Nanobody design against a Thermococcus DUF835 domain-containing protein

Target sequence: MLFINSEDLLMGYSVFFSLPVVGLLRIGKMFKSFKEDNRVKVSLEPGGYLYPSLNLDPIFTLLKDRDILVIGRNAPLFEKYGIPALWISKVEKENTISPTDLVKLHYLAINSVTEDSVLILDGIEYLILENGFESVFKFLVHLKDHILMKKAIFIVVVDERALEKRHIFLLEREFERISPAY

Starting nanobody, numbered sequentially along the chain: QVQLQESGGGLVQAGESLRLSCAASGGTSSLKTMGWFRQAPGKEREFVASIFLIVGHTYAMDFVKGRFTISRDNSKNTLYLQMNSLKPEDTAVYYCAARKGPSIYGRVEDFDYWGQGTQVTVSS

Here is the predicted structure of the unmutated complex.
């Protein structure tokens, strides 16, 4: 279990930032959980965050004691952590959301999370394929605003290799890049 | 405020079935998850099964999978546990529990509201 103070958070922001993509690693905000009483606390403020890795195990390990809702493509992976997952799929089941039904996705998200909840959205690449980037970007920003009103955390999972560079830059204007510190 | 009341417990023989009910009242619109726990004499209370209320998705522990089924009525105010093929080791007090968050994984300390429990006794 890692404990974070304000100095640890500053390490994630202290390195100068360079835009030449080739040869430079973007340095995202480092986050850690810390223990207060008998509960684990995430160091992140309510807000929208971009997680640029398909390996979600660090997120689930660090946030296992939080109220987490996952909406995404990989529902079976989430079940190993006992975390409810809504499946983005054209399959008709009680826990599915069509990739073109962004209204239902929004409705289920805002009516499922509460203060200090964590919403993880996985598979925006599939949403973009089905709706176009502009529609999904507007959807993500709108959803973020509502999640912030609930004082909750919104994490968007991306595979940077599957997105255009300009789309990643647009996402980063609205969503702060993060990675777990181990 | 939220009140949970279990019913349907009793004495049965091994191999028989019981259906437990949990009536919820008092501000239930804030609930996201309901579930069942059980506590055998001298043991810690253990999670059995839960339901994510907004979509009706259910989760159950492996030790009861295939034998116990969690469900609810359309009003979302009554939770059920259908217990089939009961074994003496299923003997316990069964508790209904509820929480305001979406997580279906549950330690006892993660649930906000509890019923008083209903005794299930399975004789060999």
């Amino acid at each position: 279990m890692l404990f974070i103070n304000s100095e640890d958070l500053l390490m994630g922001y202290s390195v100068f930032f360079s835009l030449p993509v080739v040869g430079l690693l973007r340095i995202g905000k480092m986050f850690k959980s810390f223990k207060e009483d008998n509960r684990v606390k995430v160091s992140l403020e309510p807000g929208g965050y971009l997680y640029p890795s398909l390996n979600l195990d660090p997120i689930f390990t660090l946030l296992k004691d939080r109220d987490i809702l996952v909406i995404g493509r990989n529902a079976p992976l989430f079940e190993k952590y006992g975390i409810p997952a809504l499946w983005i799929s054209k399959v008709e089941k009680e826990n599915t959301i069509s990739p073109t039904d962004l209204v239902k996705l929004h409705y289920l998200a805002i009516n499922s999370v509460t203060e200090d909840s964590v919403l993880i959205l996985d598979g925006i690449e599939y949403l973009i394929l089905e709706n176009g980037f502009e529609s999904v970007f507007k959807f993500l920003v709108h959803l973020k605003d509502h999640i912030l009103m609930k004082k909750a955390i919104f994490i968007v999972v991306v595979d940077e290799r599957a997105l255009e560079k300009r789309h990643i830059f647009l996402l980063e204007r609205e969503f702060e890049r993060i990675s777990p510190a181990y | 405020q939220v009140q949970l009341q279990e019913s349907g417990g009793g004495l049965v023989q091994a191999g028989e079935s019981l259906r437990l009910s949990c009536a919820a009242s008092g501000g239930t619109s804030s609930l996201k998850t309901m579930g069942w726990f059980r506590q055998a004499p001298g043991k810690e209370r253990e999670f059995v099964a839960s339901i994510f209320l907004i979509v009706g998705h259910t989760y159950a522990m492996d030790f009861v999978k295939g034998r116990f089924t969690i469900s609810r009525d359309n009003s979302k105010n009554t939770l059920y546990l259908q217990m089939n093929s009961l074994k003496p080791e299923d003997t316990a007090v069964y508790y209904c529990a509820a929480r305001k968050g979406p997580s279906i994984y549950g330690r006892v300390e993660d649930f906000d509201y509890w019923g008083q429990g209903t005794q299930v006794t399975v004789s060999s």

All structures and binding outcomes here are predicted by computer, not measured.

1. What happens on changing the binder's isoleucine 104 to leucine and tyrosine 105 to lysine? These CDR3 residues touch target Pro84 and Gly82, respectively. The design ranks better and becomes the current lead. Leu104 packs against both and adds a backbone hydrogen bond to Gly82, while Lys105 bonds to target Lys64's backbone. Either change may anchor the loop.

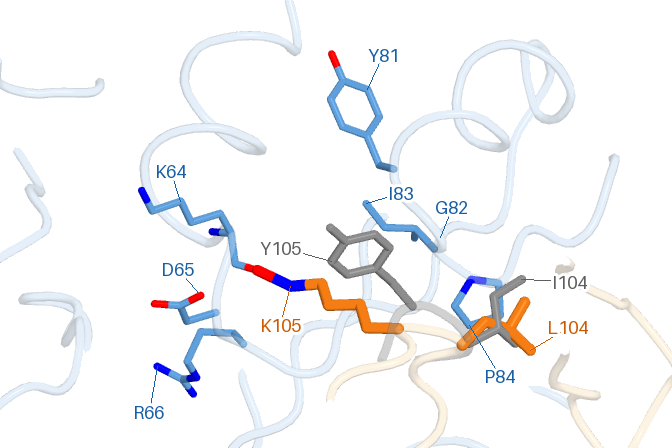
Isoleucine 104 to leucine and tyrosine 105 to lysine (old gray, new orange), with target Lys64, Gly82 and Pro84 (blue). Here and below, any dashes link polar atoms that lie close in one sampled model; the text goes by what most predictions agree on, which may be fewer bonds.

2. What about valine 55 to alanine and glycine 56 to asparagine in CDR2? Val55 touches target Leu86 and Asn95, and Gly56 grazes target Glu94. The ranking barely moves, so the lead stays. Ala55 loses Leu86 while Asn56 hydrogen-bonds to Glu94, possibly an even trade.

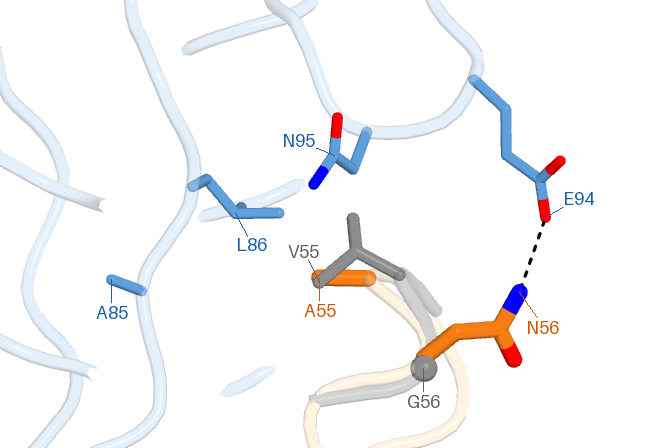
Valine 55 to alanine and glycine 56 to asparagine near target Leu86, Glu94 and Asn95, with the old binder overlaid on the new pose.

3. How do isoleucine 54 to asparagine and lysine 100 to tyrosine fare? Ile54 rests on target Ser112, and Lys100 brushes target Thr114. This design ranks far worse and cannot be placed reliably on the target. Losing a hydrophobic side chain at 54 may matter, but either change could be responsible.

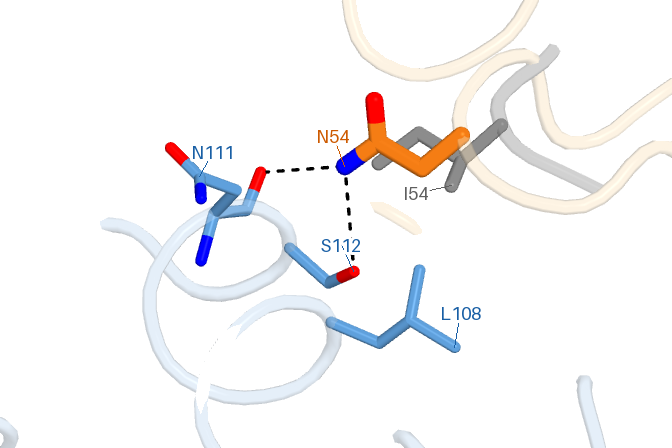
Isoleucine 54 to asparagine, with target Leu108, Asn111 and Ser112.

4. What follows from tyrosine 59 to histidine and proline 102 to tyrosine? Tyr59 contacts target Gly82, and Pro102 contacts target Asp67. The result is far inferior by the score, and its binding position is uncertain. Proline's rigidity may help shape CDR3, though its effect is not isolated.

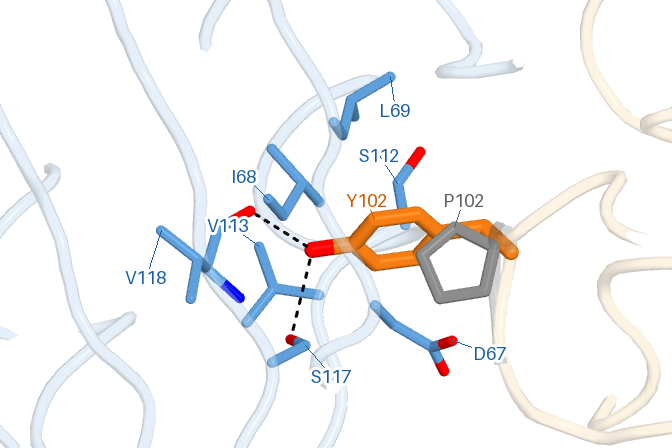
Proline 102 to tyrosine, with target Asp67, Leu69 and Ser112.

5. What about lysine 32 to tyrosine and phenylalanine 52 to leucine? Lys32, in CDR1, meets target Ser112, while Phe52 covers target Leu69 and Pro84. The pair ranks far worse. No dependable model of the complex emerges, so contacts cannot explain why.

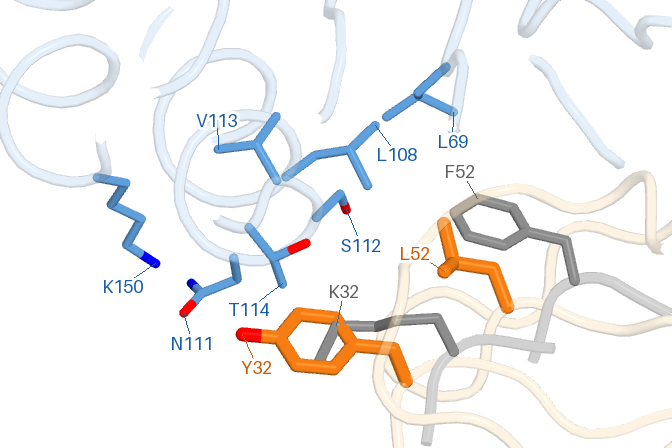
Lysine 32 to tyrosine and phenylalanine 52 to leucine, with target Leu69 and Ser112.

6. How does valine 55 to alanine fare with glycine 56 to serine? Val55 lies against target Leu86 and Asn95, with Gly56 just reaching target Glu94. The design ranks about level with the current lead, which stays. Ser56 hydrogen-bonds to Glu94, perhaps offsetting alanine's lost packing against Leu86.

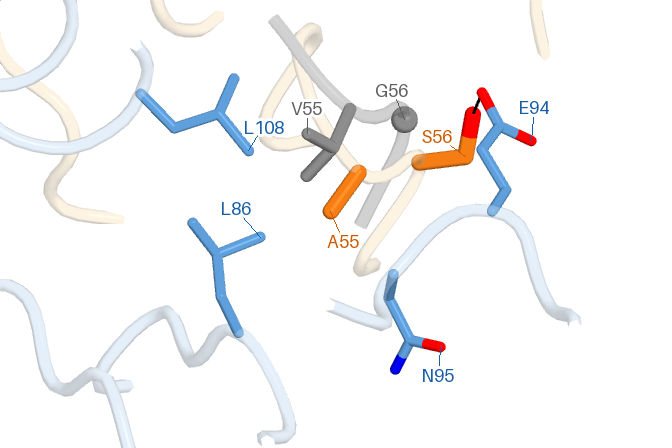
Valine 55 to alanine and glycine 56 to serine, with target Leu86, Glu94 and Asn95.

7. What comes of tyrosine 59 to asparagine and lysine 105 to asparagine? Tyr59 touches target Gly82, and Lys105 bonds to target Lys64's backbone. The design ranks worse. Asn105 bonds to the target backbone from Lys64 to Arg66, but Asn59 and Leu104 both lose Gly82. The added hydrogen bonds apparently fail to compensate.

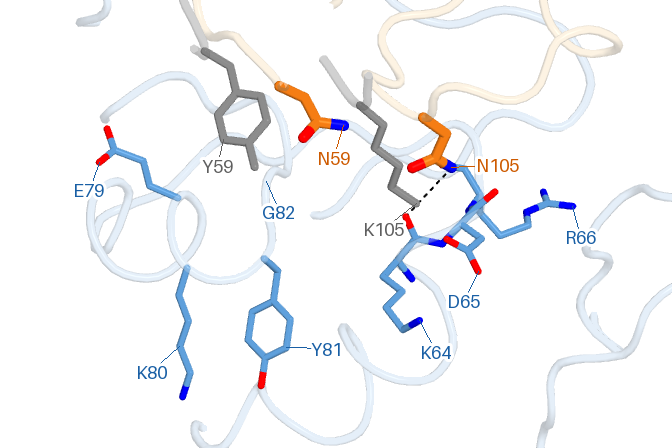
Tyrosine 59 and lysine 105 each to asparagine, with target Lys64, Asp65, Arg66 and Gly82.

8. What about phenylalanine 52 to tryptophan and serine 103 to lysine? Phe52 contacts target Leu69 and Pro84, and Ser103 contacts target Asp67. Superior by the score, this design becomes the current lead. Trp52's larger ring also reaches target Ala85 and Leu86, while positively charged Lys103 forms a salt bridge with Asp67. Broader packing, charge pairing or both may contribute.

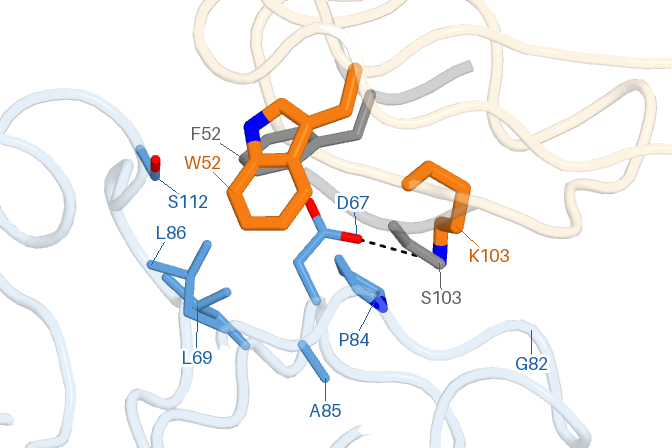
Phenylalanine 52 to tryptophan and serine 103 to lysine, with target Asp67, Pro84 and Leu86.

9. How do lysine 103 to phenylalanine and leucine 104 to proline compare? Lys103 pairs with target Asp67, and Leu104 nestles against target Glu79, Gly82, Ile83 and Pro84. The result ranks far worse. Phe103 gains packing but cannot form a salt bridge, although Lys105 now pairs with Asp67. Pro104 only skims Pro84, so lost packing or a distorted loop may be the cause.

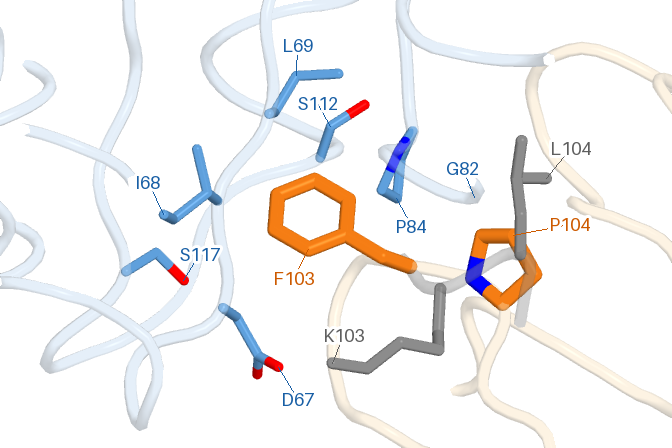
Lysine 103 to phenylalanine and leucine 104 to proline, with target Asp67, Gly82 and Pro84.

10. What happens with arginine 99 to asparagine and lysine 100 to histidine? Arg99 forms a salt bridge with target Asp67, while Lys100 grazes target Thr114. This design is inferior by the score. His100 remains marginal, and the shorter, neutral Asn99 makes no lasting contact, suggesting that the lost charge pair matters.

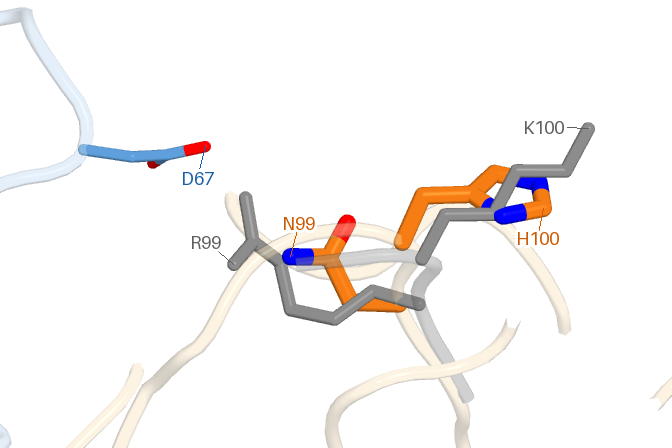
Arginine 99 to asparagine and lysine 100 to histidine, with target Asp67.

11. What about tryptophan 52 to valine and threonine 58 to alanine? Trp52 spans target Leu69, Pro84, Ala85 and Leu86, whereas Thr58 has no stable target partner. The design ranks better and takes over as the current lead. Val52 keeps only Pro84, and Ala58 stays unengaged. Elsewhere, Lys32 bonds to target Asn111's backbone and touches Thr114, and His57 gains Pro84. The smaller side chains may let the binder settle differently.

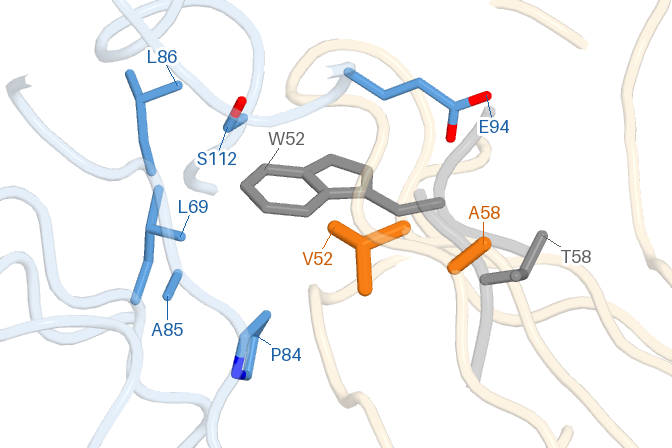
Tryptophan 52 to valine and threonine 58 to alanine, with target Leu69, Pro84 and Leu86.

12. What follows from lysine 32 to asparagine and histidine 57 to glutamine? Lys32 bonds to target Asn111 and touches Ser112 and Thr114. His57 packs among target Glu79, Pro84, Ala85 and Asn95, bonding to Ala85's backbone. The pair ranks worse. Both hydrogen bonds survive, but packing against Ser112, Thr114, Glu79 and Ala85 disappears, which probably explains the decline.

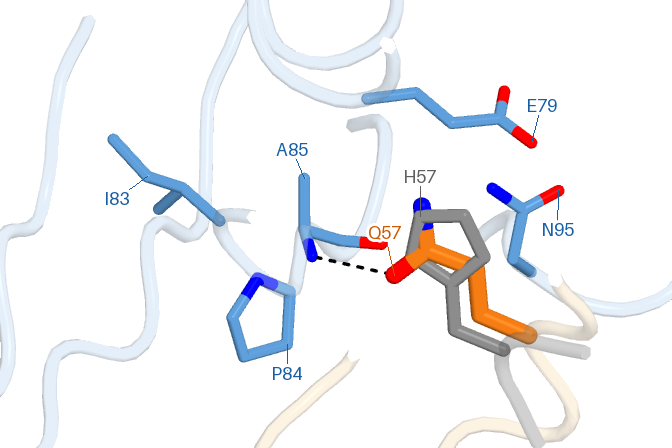
Histidine 57 to glutamine, with target Glu79, Pro84, Ala85 and Asn95.

13. How do valine 52 to leucine and histidine 57 to phenylalanine fare? Both original residues touch target Pro84, and His57 also bonds to target Ala85. By the score, the design is far inferior. Leu52 makes only glancing contacts. Phe57 keeps target Glu79 and Asn95 but loses Pro84 and the Ala85 bond, plausibly because its ring lacks histidine's nitrogens.

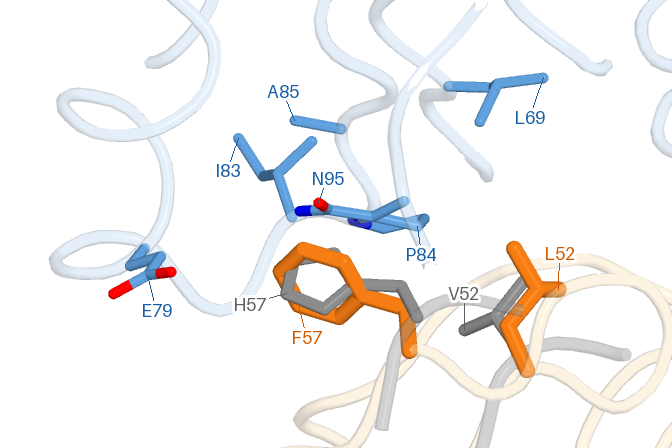
Valine 52 to leucine and histidine 57 to phenylalanine, with target Leu69, Pro84 and Ala85.

14. What comes of histidine 57 to threonine and glycine 101 to alanine? His57 sits among target Glu79, Pro84, Ala85 and Asn95, while Gly101 brushes target Asp67 and Thr114. This design ranks far worse. Thr57 keeps only Pro84 and the Ala85 bond, Ala101 makes no lasting contact, and binder Arg99 loses its salt bridge. Reduced packing and a shifted CDR3 could both contribute.

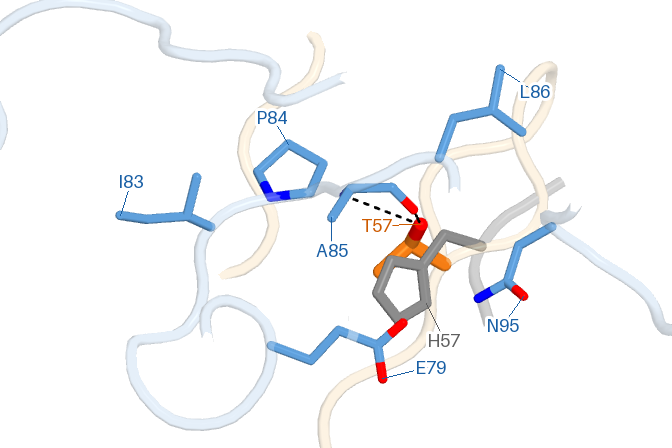
Histidine 57 to threonine, with target Glu79, Pro84, Ala85 and Asn95.

15. What about glycine 56 to isoleucine and proline 102 to isoleucine? Gly56 skims target Glu94 and Asn95, and Pro102 rests on target Asp67. The result is far inferior by the score. Ile56's backbone bonds to Asn95 and Ile102 shifts to target Leu69 and Ser112, while binder Tyr59 and Leu104 lose target Glu79. Replacing glycine and proline may reshape the loops.

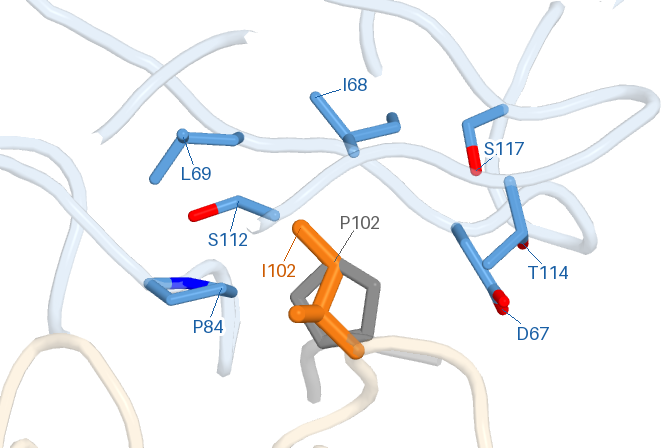
Proline 102 to isoleucine, with target Asp67, Leu69 and Ser112.

Design 11 is the best overall, ranking far better than the start with a confidently predicted interface. It carries Val52, Ala58, Lys103, Leu104 and Lys105.

Final sequence: QVQLQESGGGLVQAGESLRLSCAASGGTSSLKTMGWFRQAPGKEREFVASIVLIVGHAYAMDFVKGRFTISRDNSKNTLYLQMNSLKPEDTAVYYCAARKGPKLKGRVEDFDYWGQGTQVTVSS

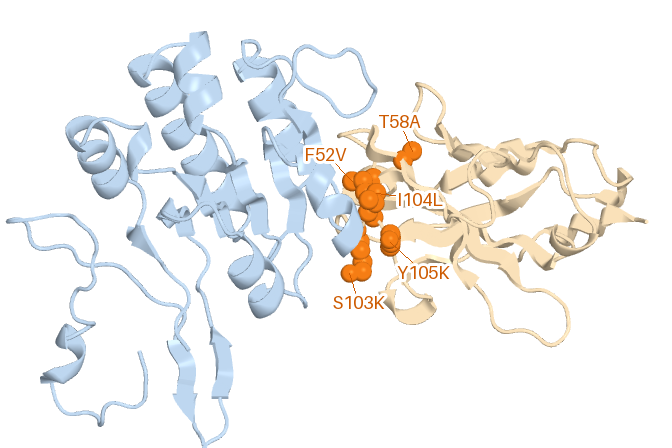
The final complex, with the target pale blue, the binder pale orange and changed side chains as orange spheres.

The predictions favor hydrophobic binder residues: Leu104 against target Gly82 to Pro84, Val55 against target Leu69 and Leu86, and Ile54 against target Leu108. They also favor positive charge near target Asp67, notably from Arg99, and side chains that both pack and hydrogen-bond: His57 at target Ala85 and Lys32 at target Asn111. Binder position 52 follows no simple size rule, since tryptophan and valine appear in improved designs and leucine only in much poorer ones.

Because the changes come in pairs, individual effects remain uncertain. Still, the predictions argue against replacing the binder's Lys32, His57, Arg99 or Pro102, putting proline at 104, or trading packing near target Gly82 for extra hydrogen bonds.